The target is a DUF1830 domain-containing protein from Leptolyngbyaceae.

Target sequence: MNSLSTSVRSALTFGLCCYVNSTPQVQIARIANIENWYFERVVFPGQRLLFEAPDNAHLEIHTGAIASAVLTDTIACSSLKVKSSEG

Starting nanobody (VHH), numbered sequentially along the chain: QLQLQESGPGLVKPSETLSLTCTVSGGPVMTRNTDLGWIRQPPGKGLEWIGHIYSRGITFYNPSLENRVTISVDTSKNQFSLKLSSVTAADTAVYYCARNSGGYGRKSQGLFGYRGQGTLVTVSS

The two are predicted to dock like this:
Amino acid sequence: MNSLSTSVRSALTFGLCCYVNSTPQVQIARIANIENWYFERVVFPGQRLLFEAPDNAHLEIHTGAIASAVLTDTIACSSLKVKSSEG
Amino acid sequence: QLQLQESGPGLVKPSETLSLTCTVSGGPVMTRNTDLGWIRQPPGKGLEWIGHIYSRGITFYNPSLENRVTISVDTSKNQFSLKLSSVTAADTAVYYCARNSGGYGRKSQGLFGYRGQGTLVTVSS
Repeated sequence: MNSLSTSVRSALTFGLCCYVNSTPQVQIARIANIENWYFERVVFPGQRLLFEAPDNAHLEIHTGAIASAVLTDTIACSSLKVKSSEG
Repeated sequence: QLQLQESGPGLVKPSETLSLTCTVSGGPVMTRNTDLGWIRQPPGKGLEWIGHIYSRGITFYNPSLENRVTISVDTSKNQFSLKLSSVTAADTAVYYCARNSGGYGRKSQGLFGYRGQGTLVTVSS
């Protein structure tokens, strides 16, 4: 096995994404479905989170107290894309 | 290992501008998928998000503060800063700078990323 066939030969397409925590609770936003790609943020109520992610990434939203937050949503990052600046 | 250190005056007079600088050592202040932020904790209260600046220069501020706050980055000094104008006693708090990055390499930096020790700023005549 071990042809590290370099699946890296296919380029990932990255997009600029924006997520807003519209709840009164602190959230943890996490991307865990992309190999060797780690992304995790605390997102305060009302905070906008701006980030670049591969088009096939999924943003998990964990809501509740930070030590006990539970997964409440999973969002395709392709659906969070912005065109350029906020507008 | 990145380290962040807040600096600035500990005492600010009402109506003046609070100005803080966060100096980053052990790595560049801004890389891809980096957000740089300021949070504060008033005495006896919880953490309050102030705002963030992202690698593309885009800023988002807490709506309750947005008319008075500016966050900026100086990559040549490896620093980012907070200016909060027209301060009152309600702005007395411990102020923390924070840096988060993602994408490559790190599974976890802690929930708040790299954070400074905090600096108390008192607004008083």

All structures and binding outcomes here are computational predictions, not measurements.

The first step changes S to I at position 101 in the binder's CDR3, where the backbone hydrogen-bonds to target R41. The variant scores level with the starting sequence, which remains the parent sequence. The bond persists, probably because it needs no particular side chain.

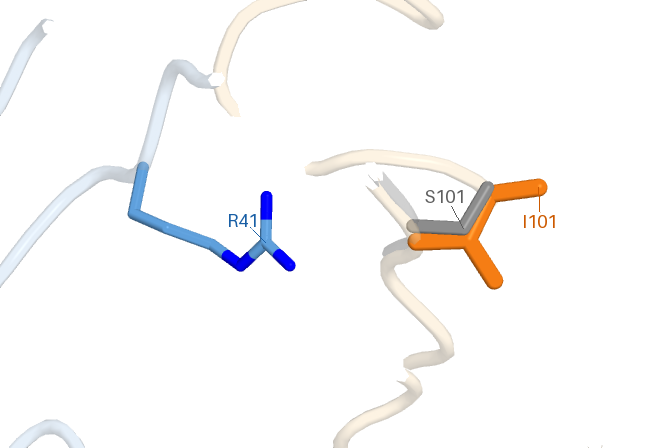
S to I at position 101 beside target R41, with the old side chain gray, the new orange and the target blue. Dashes in these pictures mark polar contacts in a single prediction; the discussion ignores those that don't recur across predictions.

Next comes K to N at position 107, where lysine rests against target Y38. This outperforms the parent sequence in silico and replaces it. N107 keeps the contact, and binder S101 gains a hydrogen bond to Y38. A shorter, neutral side chain may let CDR3 settle better.

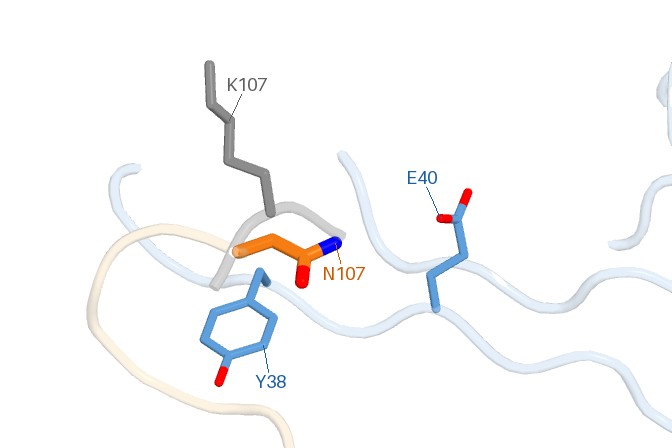
K to N at position 107, with target Y38 and E40.

G to D at position 105 alters a residue that shares a backbone hydrogen bond with target N36. Binding is predicted to weaken, so glycine stays. D105 has no stable contact, binder S101 and N107 lose their interactions with target Y38, and L111 leaves target I66. The loop may need glycine's flexibility.

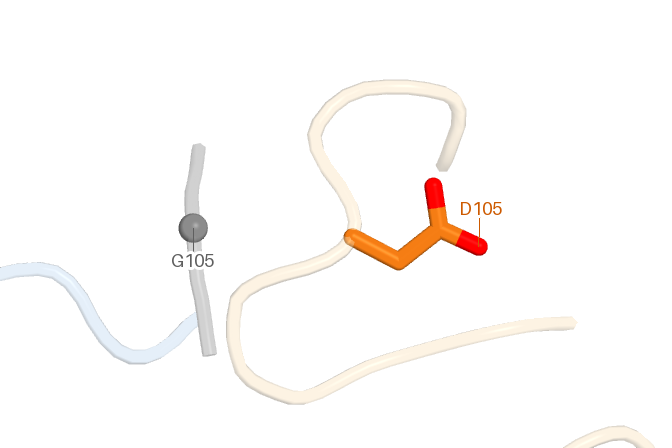
G to D at position 105, with the old binder overlaid on the new pose.

N to R at position 107 revisits the contact with target Y38. It scores below the parent sequence and is dropped. Arginine still touches Y38 but lies near target R30, and the S101 bond to Y38 disappears. Charge repulsion could explain why asparagine beats both arginine and lysine.

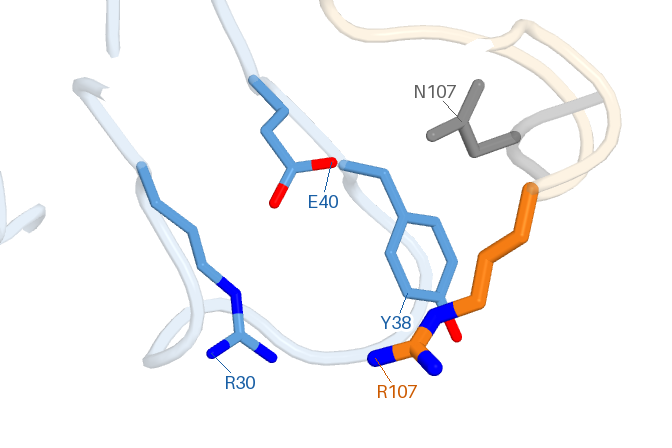
N to R at position 107, with target R30, Y38 and E40.

In CDR2, F to W at position 60 enlarges a ring lying against target R48 and L50. The mutation underperforms in silico and is set aside. Tryptophan keeps both contacts and adds target C18, so the contacts do not explain the loss.

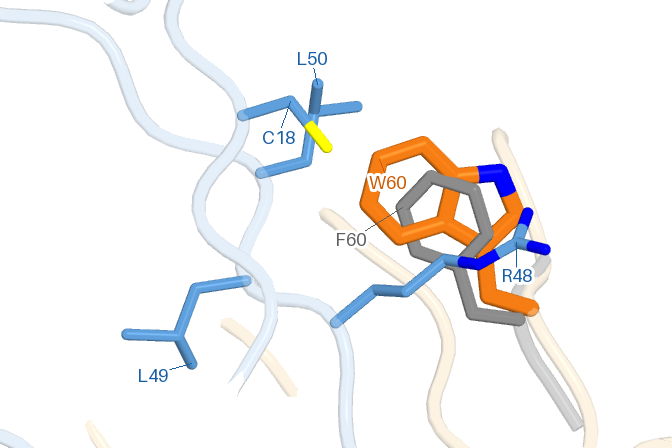
F to W at position 60, with target C18, R48, L49 and L50.

Y to W at position 54 enlarges another CDR2 ring, which touches target L16, L50 and F51. The variant is predicted to bind more tightly and becomes the parent sequence. W54 covers L16 and L50 and hydrogen-bonds to the L50 backbone. Indole probably suits this strand by combining a broad hydrophobic face with a hydrogen-bond donor.

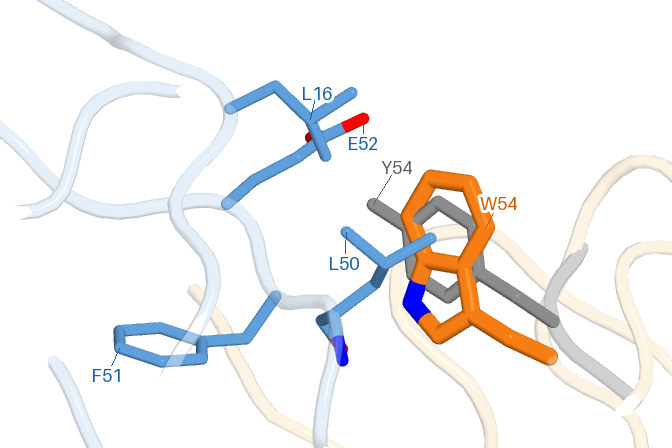
Y to W at position 54, with target L16, L50, F51 and E52.

The next step combines D to T at position 35, F to H at 60, S to K at 101 and G to V at 105. The old residues respectively form a salt bridge with target R41, touch R48 and L50, bond to Y38 and R41, and bond to N36. The combination scores far below the parent sequence and is discarded. The binder docks differently: T35 meets target F44, V105 grazes target L50 and E52, and H60 and K101 have no stable partners. Losing the salt bridge may contribute, but that mutation is not isolated.

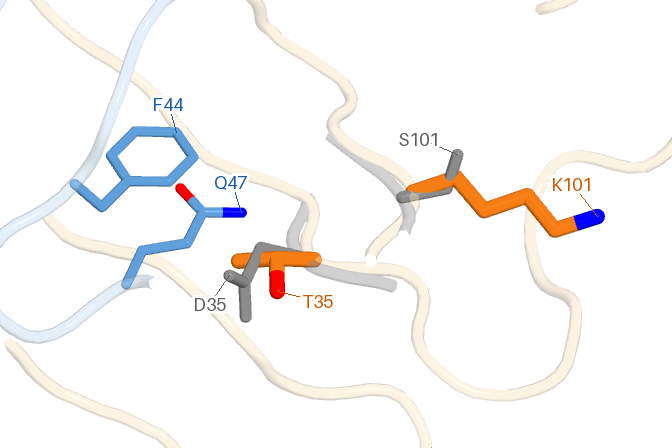
D to T at position 35 and S to K at 101, with target F44 and Q47 and the old binder overlaid on the new pose.

Another step joins N to G at position 33, Y to G at 104, R to G at 106 and N to R at 107. Beforehand, N33 bonds to the backbone of target E52, Y104 lies against target F14 and W37, and N107 touches target Y38, which R106 only brushes. Predicted binding is weaker, and the parent sequence stands. G33 loses contact, G106 and R107 only skim Y38, and the backbone bond to Y38 shifts from binder G103 to G104. S101 loses its bonds, although L111 gains one to target V42. The added glycines may loosen the loops, and R107 is already unfavorable alone.

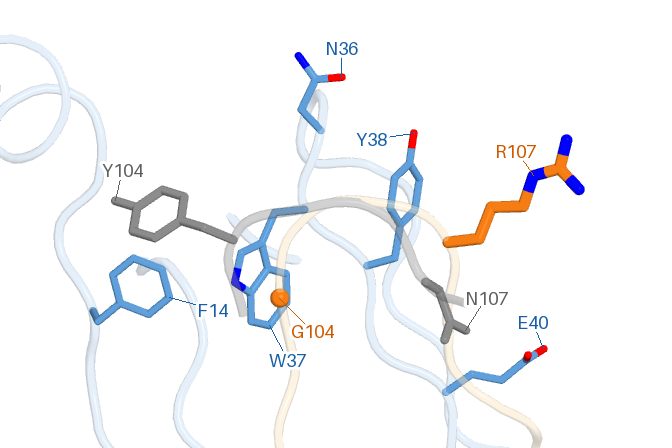
Y to G at position 104 and N to R at 107, with target F14, N36, W37, Y38 and E40.

G to M at position 103 adds a side chain where the binder's backbone pairs with that of target Y38. It underperforms by a wide margin in silico and is dropped. The pairing survives and W54 reaches target E52, while S101 loses its bond to Y38. These small changes hardly explain so large a drop, though loop strain might.

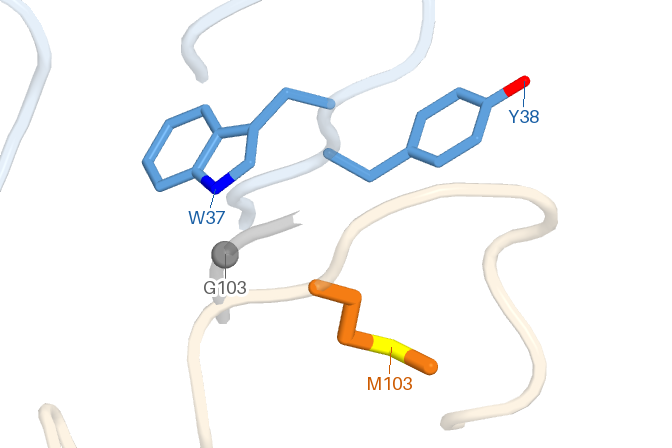
G to M at position 103, with target W37 and Y38.

G to N at position 105 returns to the backbone bond with target N36. The variant scores below the parent sequence and is not kept. That bond holds and W54 gains target E52, but S101 again releases target Y38. Together with the aspartate result, this suggests a loop shape best suited to glycine.

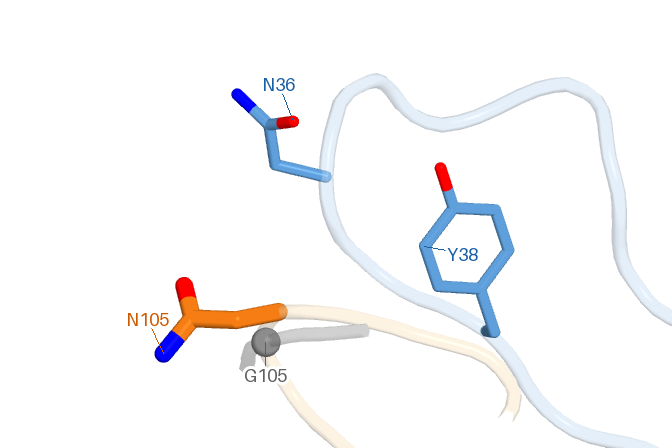
G to N at position 105, with target N36 and Y38.

N to Y at position 100 replaces a residue resting on target R41. Predicted binding is about the same, so the parent sequence stays. Tyrosine keeps that contact. Gains elsewhere, including a backbone bond from L111 to target V42, may offset the lost bond from S101 to target R41.

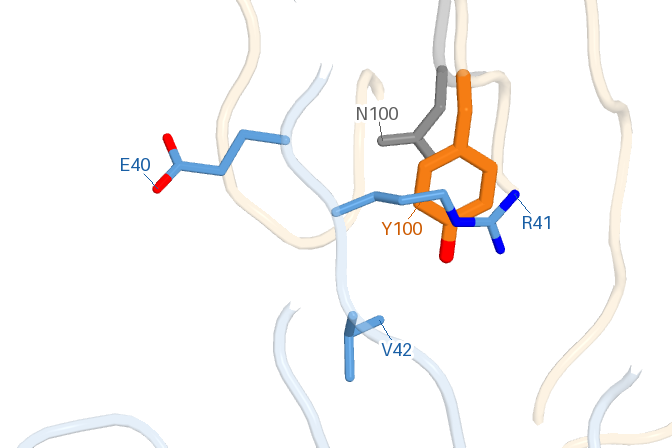
N to Y at position 100, with target E40, R41 and V42.

L to P at position 111 changes a residue nestled against target I28, E40, V42 and I66. It scores on a par with the parent sequence and is not adopted. Proline gives up I66 but gains a backbone bond to V42. Binder G105 and N107 add bonds to target W37 and E40 while F112 leaves target F44, apparently an even trade.

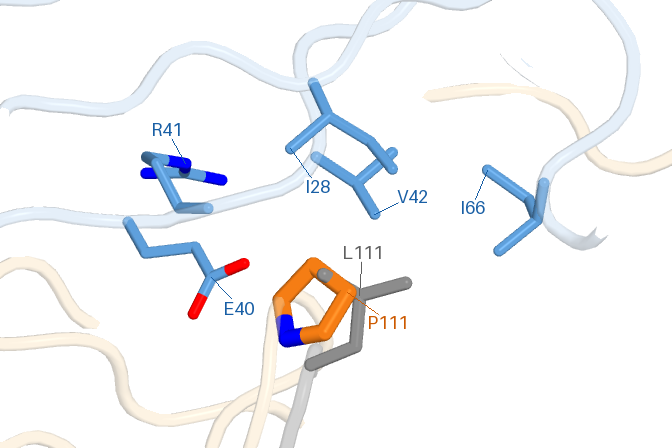
L to P at position 111, with target I28, E40, V42 and I66.

In CDR1, N to D at position 33 alters a residue that touches target E52 and bonds to its backbone. The variant is predicted to bind more weakly and is dropped. D33 only brushes target R41 and E52. Aspartate lacks the amide's hydrogen-bond donor and is probably repelled by the glutamate.

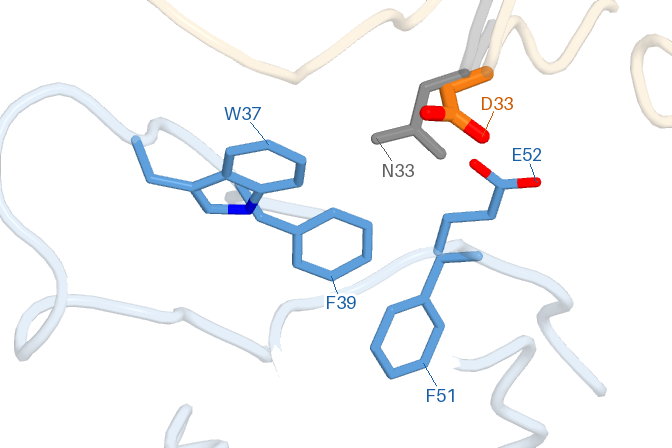
N to D at position 33, with target W37, F39, F51 and E52.

The following step combines N to Y at position 100, S to R at 101, R to A at 106 and L to P at 111. The old residues respectively touch target R41, bond to Y38 and R41, graze Y38, and cover I28, E40, V42 and I66. The set outperforms the parent sequence in silico and is carried forward. Y100 stays on R41, and P111 touches I28 and V42 and bonds to the V42 backbone. R101 and A106 only skim Y38, and CDR3 sheds contacts with target F14, N36 and Y38. Meanwhile, binder W49, H52 and W54 gain contacts with target P45, L49 and E52, respectively. Y100 and P111 are each neutral alone, so the benefit may depend on the combination.

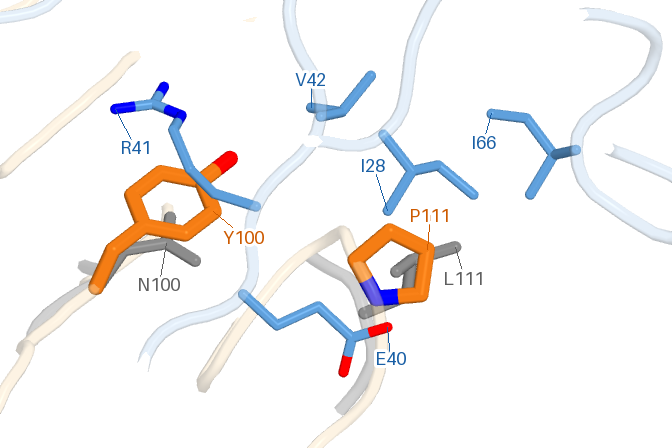
L to P at position 111 and N to Y at 100, with target I28, E40, R41, V42 and I66.

H to W at position 52 replaces a CDR2 residue that bonds to target Q47 and the R48 backbone and touches L49. The variant scores far below the parent sequence, and histidine stays. W52 trades all of this for contact with target R41, and S108 loses its bond to target E40. Indole is probably too bulky for this polar site.

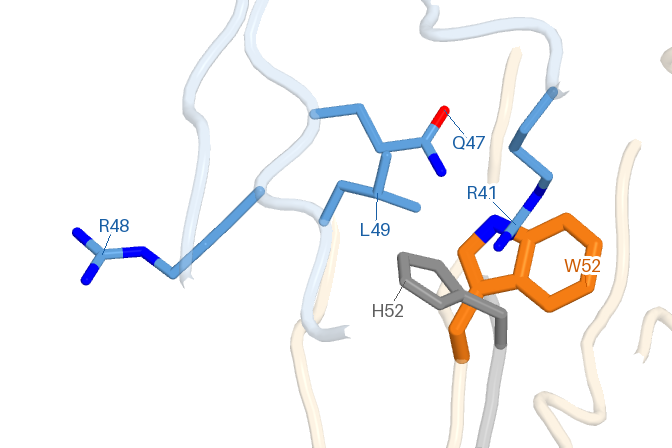
H to W at position 52, with target R41, Q47, R48 and L49.

P to L at position 111 restores the original residue where proline holds target I28 and V42. It underperforms in silico, so proline remains. Leucine keeps these contacts, including the backbone bond, and adds target E40, but S108 loses its bond to E40. Given the earlier tie, proline's rigidity seems to help only in the remodelled loop.

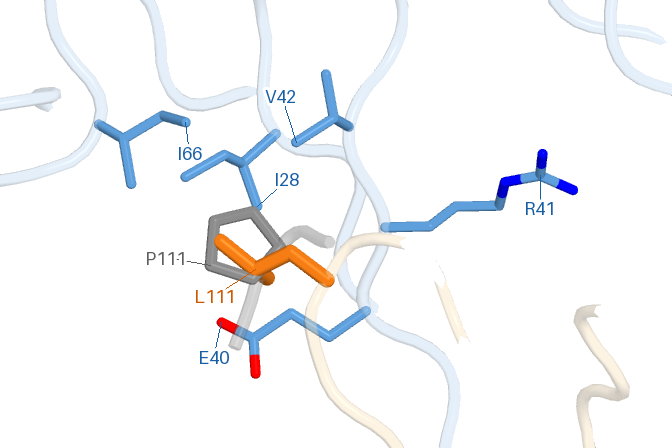
P to L at position 111, with target I28, E40, V42 and I66.

Next are D to R at position 35, G to Y at 103, S to T at 108 and P to G at 111. The old residues bond to target R41, Y38, E40 and V42, respectively. Predicted binding is far weaker, and the set is discarded. The binder cannot be placed reliably, so its new contacts are unknown. Repulsion between R35 and target R41 is one possible cause.

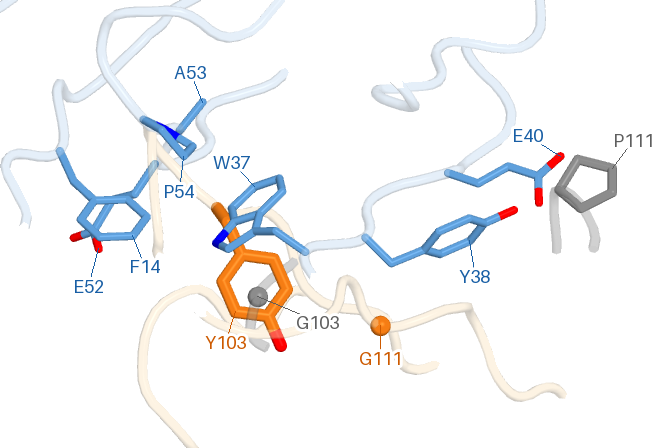
G to Y at position 103 and P to G at 111, overlaid on the earlier pose near target F14, W37, Y38 and E40.

A further step brings D to L at position 35, R to D at 56, Y to R at 100 and F to I at 112. D35 and R56 form salt bridges with target R41 and E52, Y100 rests on R41, and F112 touches target V42 and I66. The variant scores far below the parent sequence and is dropped. No trustworthy binding arrangement emerges. Removing the salt bridges and introducing like charges may be responsible, though the effects cannot be separated.

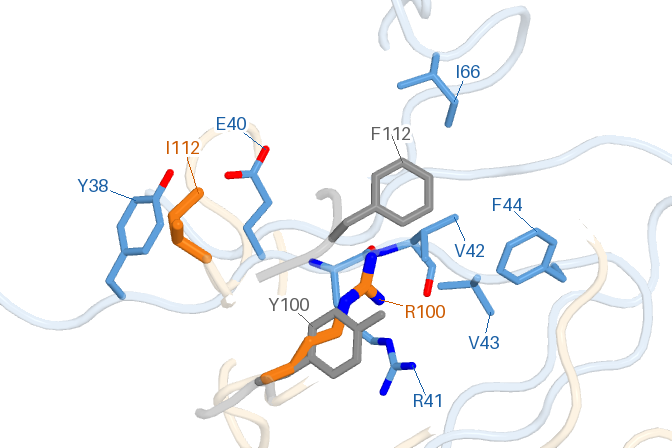
Y to R at position 100 and F to I at 112, overlaid on the earlier pose near target R41, V42, F44 and I66.

The best design carries W54, Y100, R101, A106, N107 and P111, and is predicted to bind far more tightly than the starting nanobody.

Final sequence: QLQLQESGPGLVKPSETLSLTCTVSGGPVMTRNTDLGWIRQPPGKGLEWIGHIWSRGITFYNPSLENRVTISVDTSKNQFSLKLSSVTAADTAVYYCARYRGGYGANSQGPFGYRGQGTLVTVSS

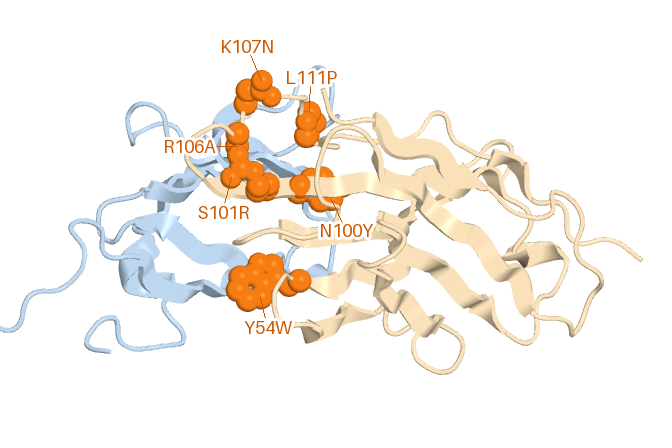
The final complex, with the target pale blue, the binder pale orange and side chains that differ from the start as orange spheres.

The predictions favor a binder that covers the target's exposed strands with hydrophobic side chains and matches the nearby charges. Binder W54, I58 and F60 gather around target L50, with tryptophan preferred at 54 but not at 60. Framework I39, L47 and W49 surround target F44, while P111 and F112 cover target I28, V42 and I66. The favored polar partners are an acid at 35 for target R41, arginines at 32 and 56 and a neutral amide at 33 for target E52, histidine at 52 for target Q47, and serine at 108 for target E40. Of these, only positions 33 and 52 are tested singly.

In CDR3, the predictions favor glycine at 103 and 105, neutral asparagine at 107, and proline at 111 when Y100, R101 and A106 accompany it. They disfavor added bulk at binder positions 52 and 103, negative charge at 33, positive charge at 107, and combinations that remove the salt bridge to target R41.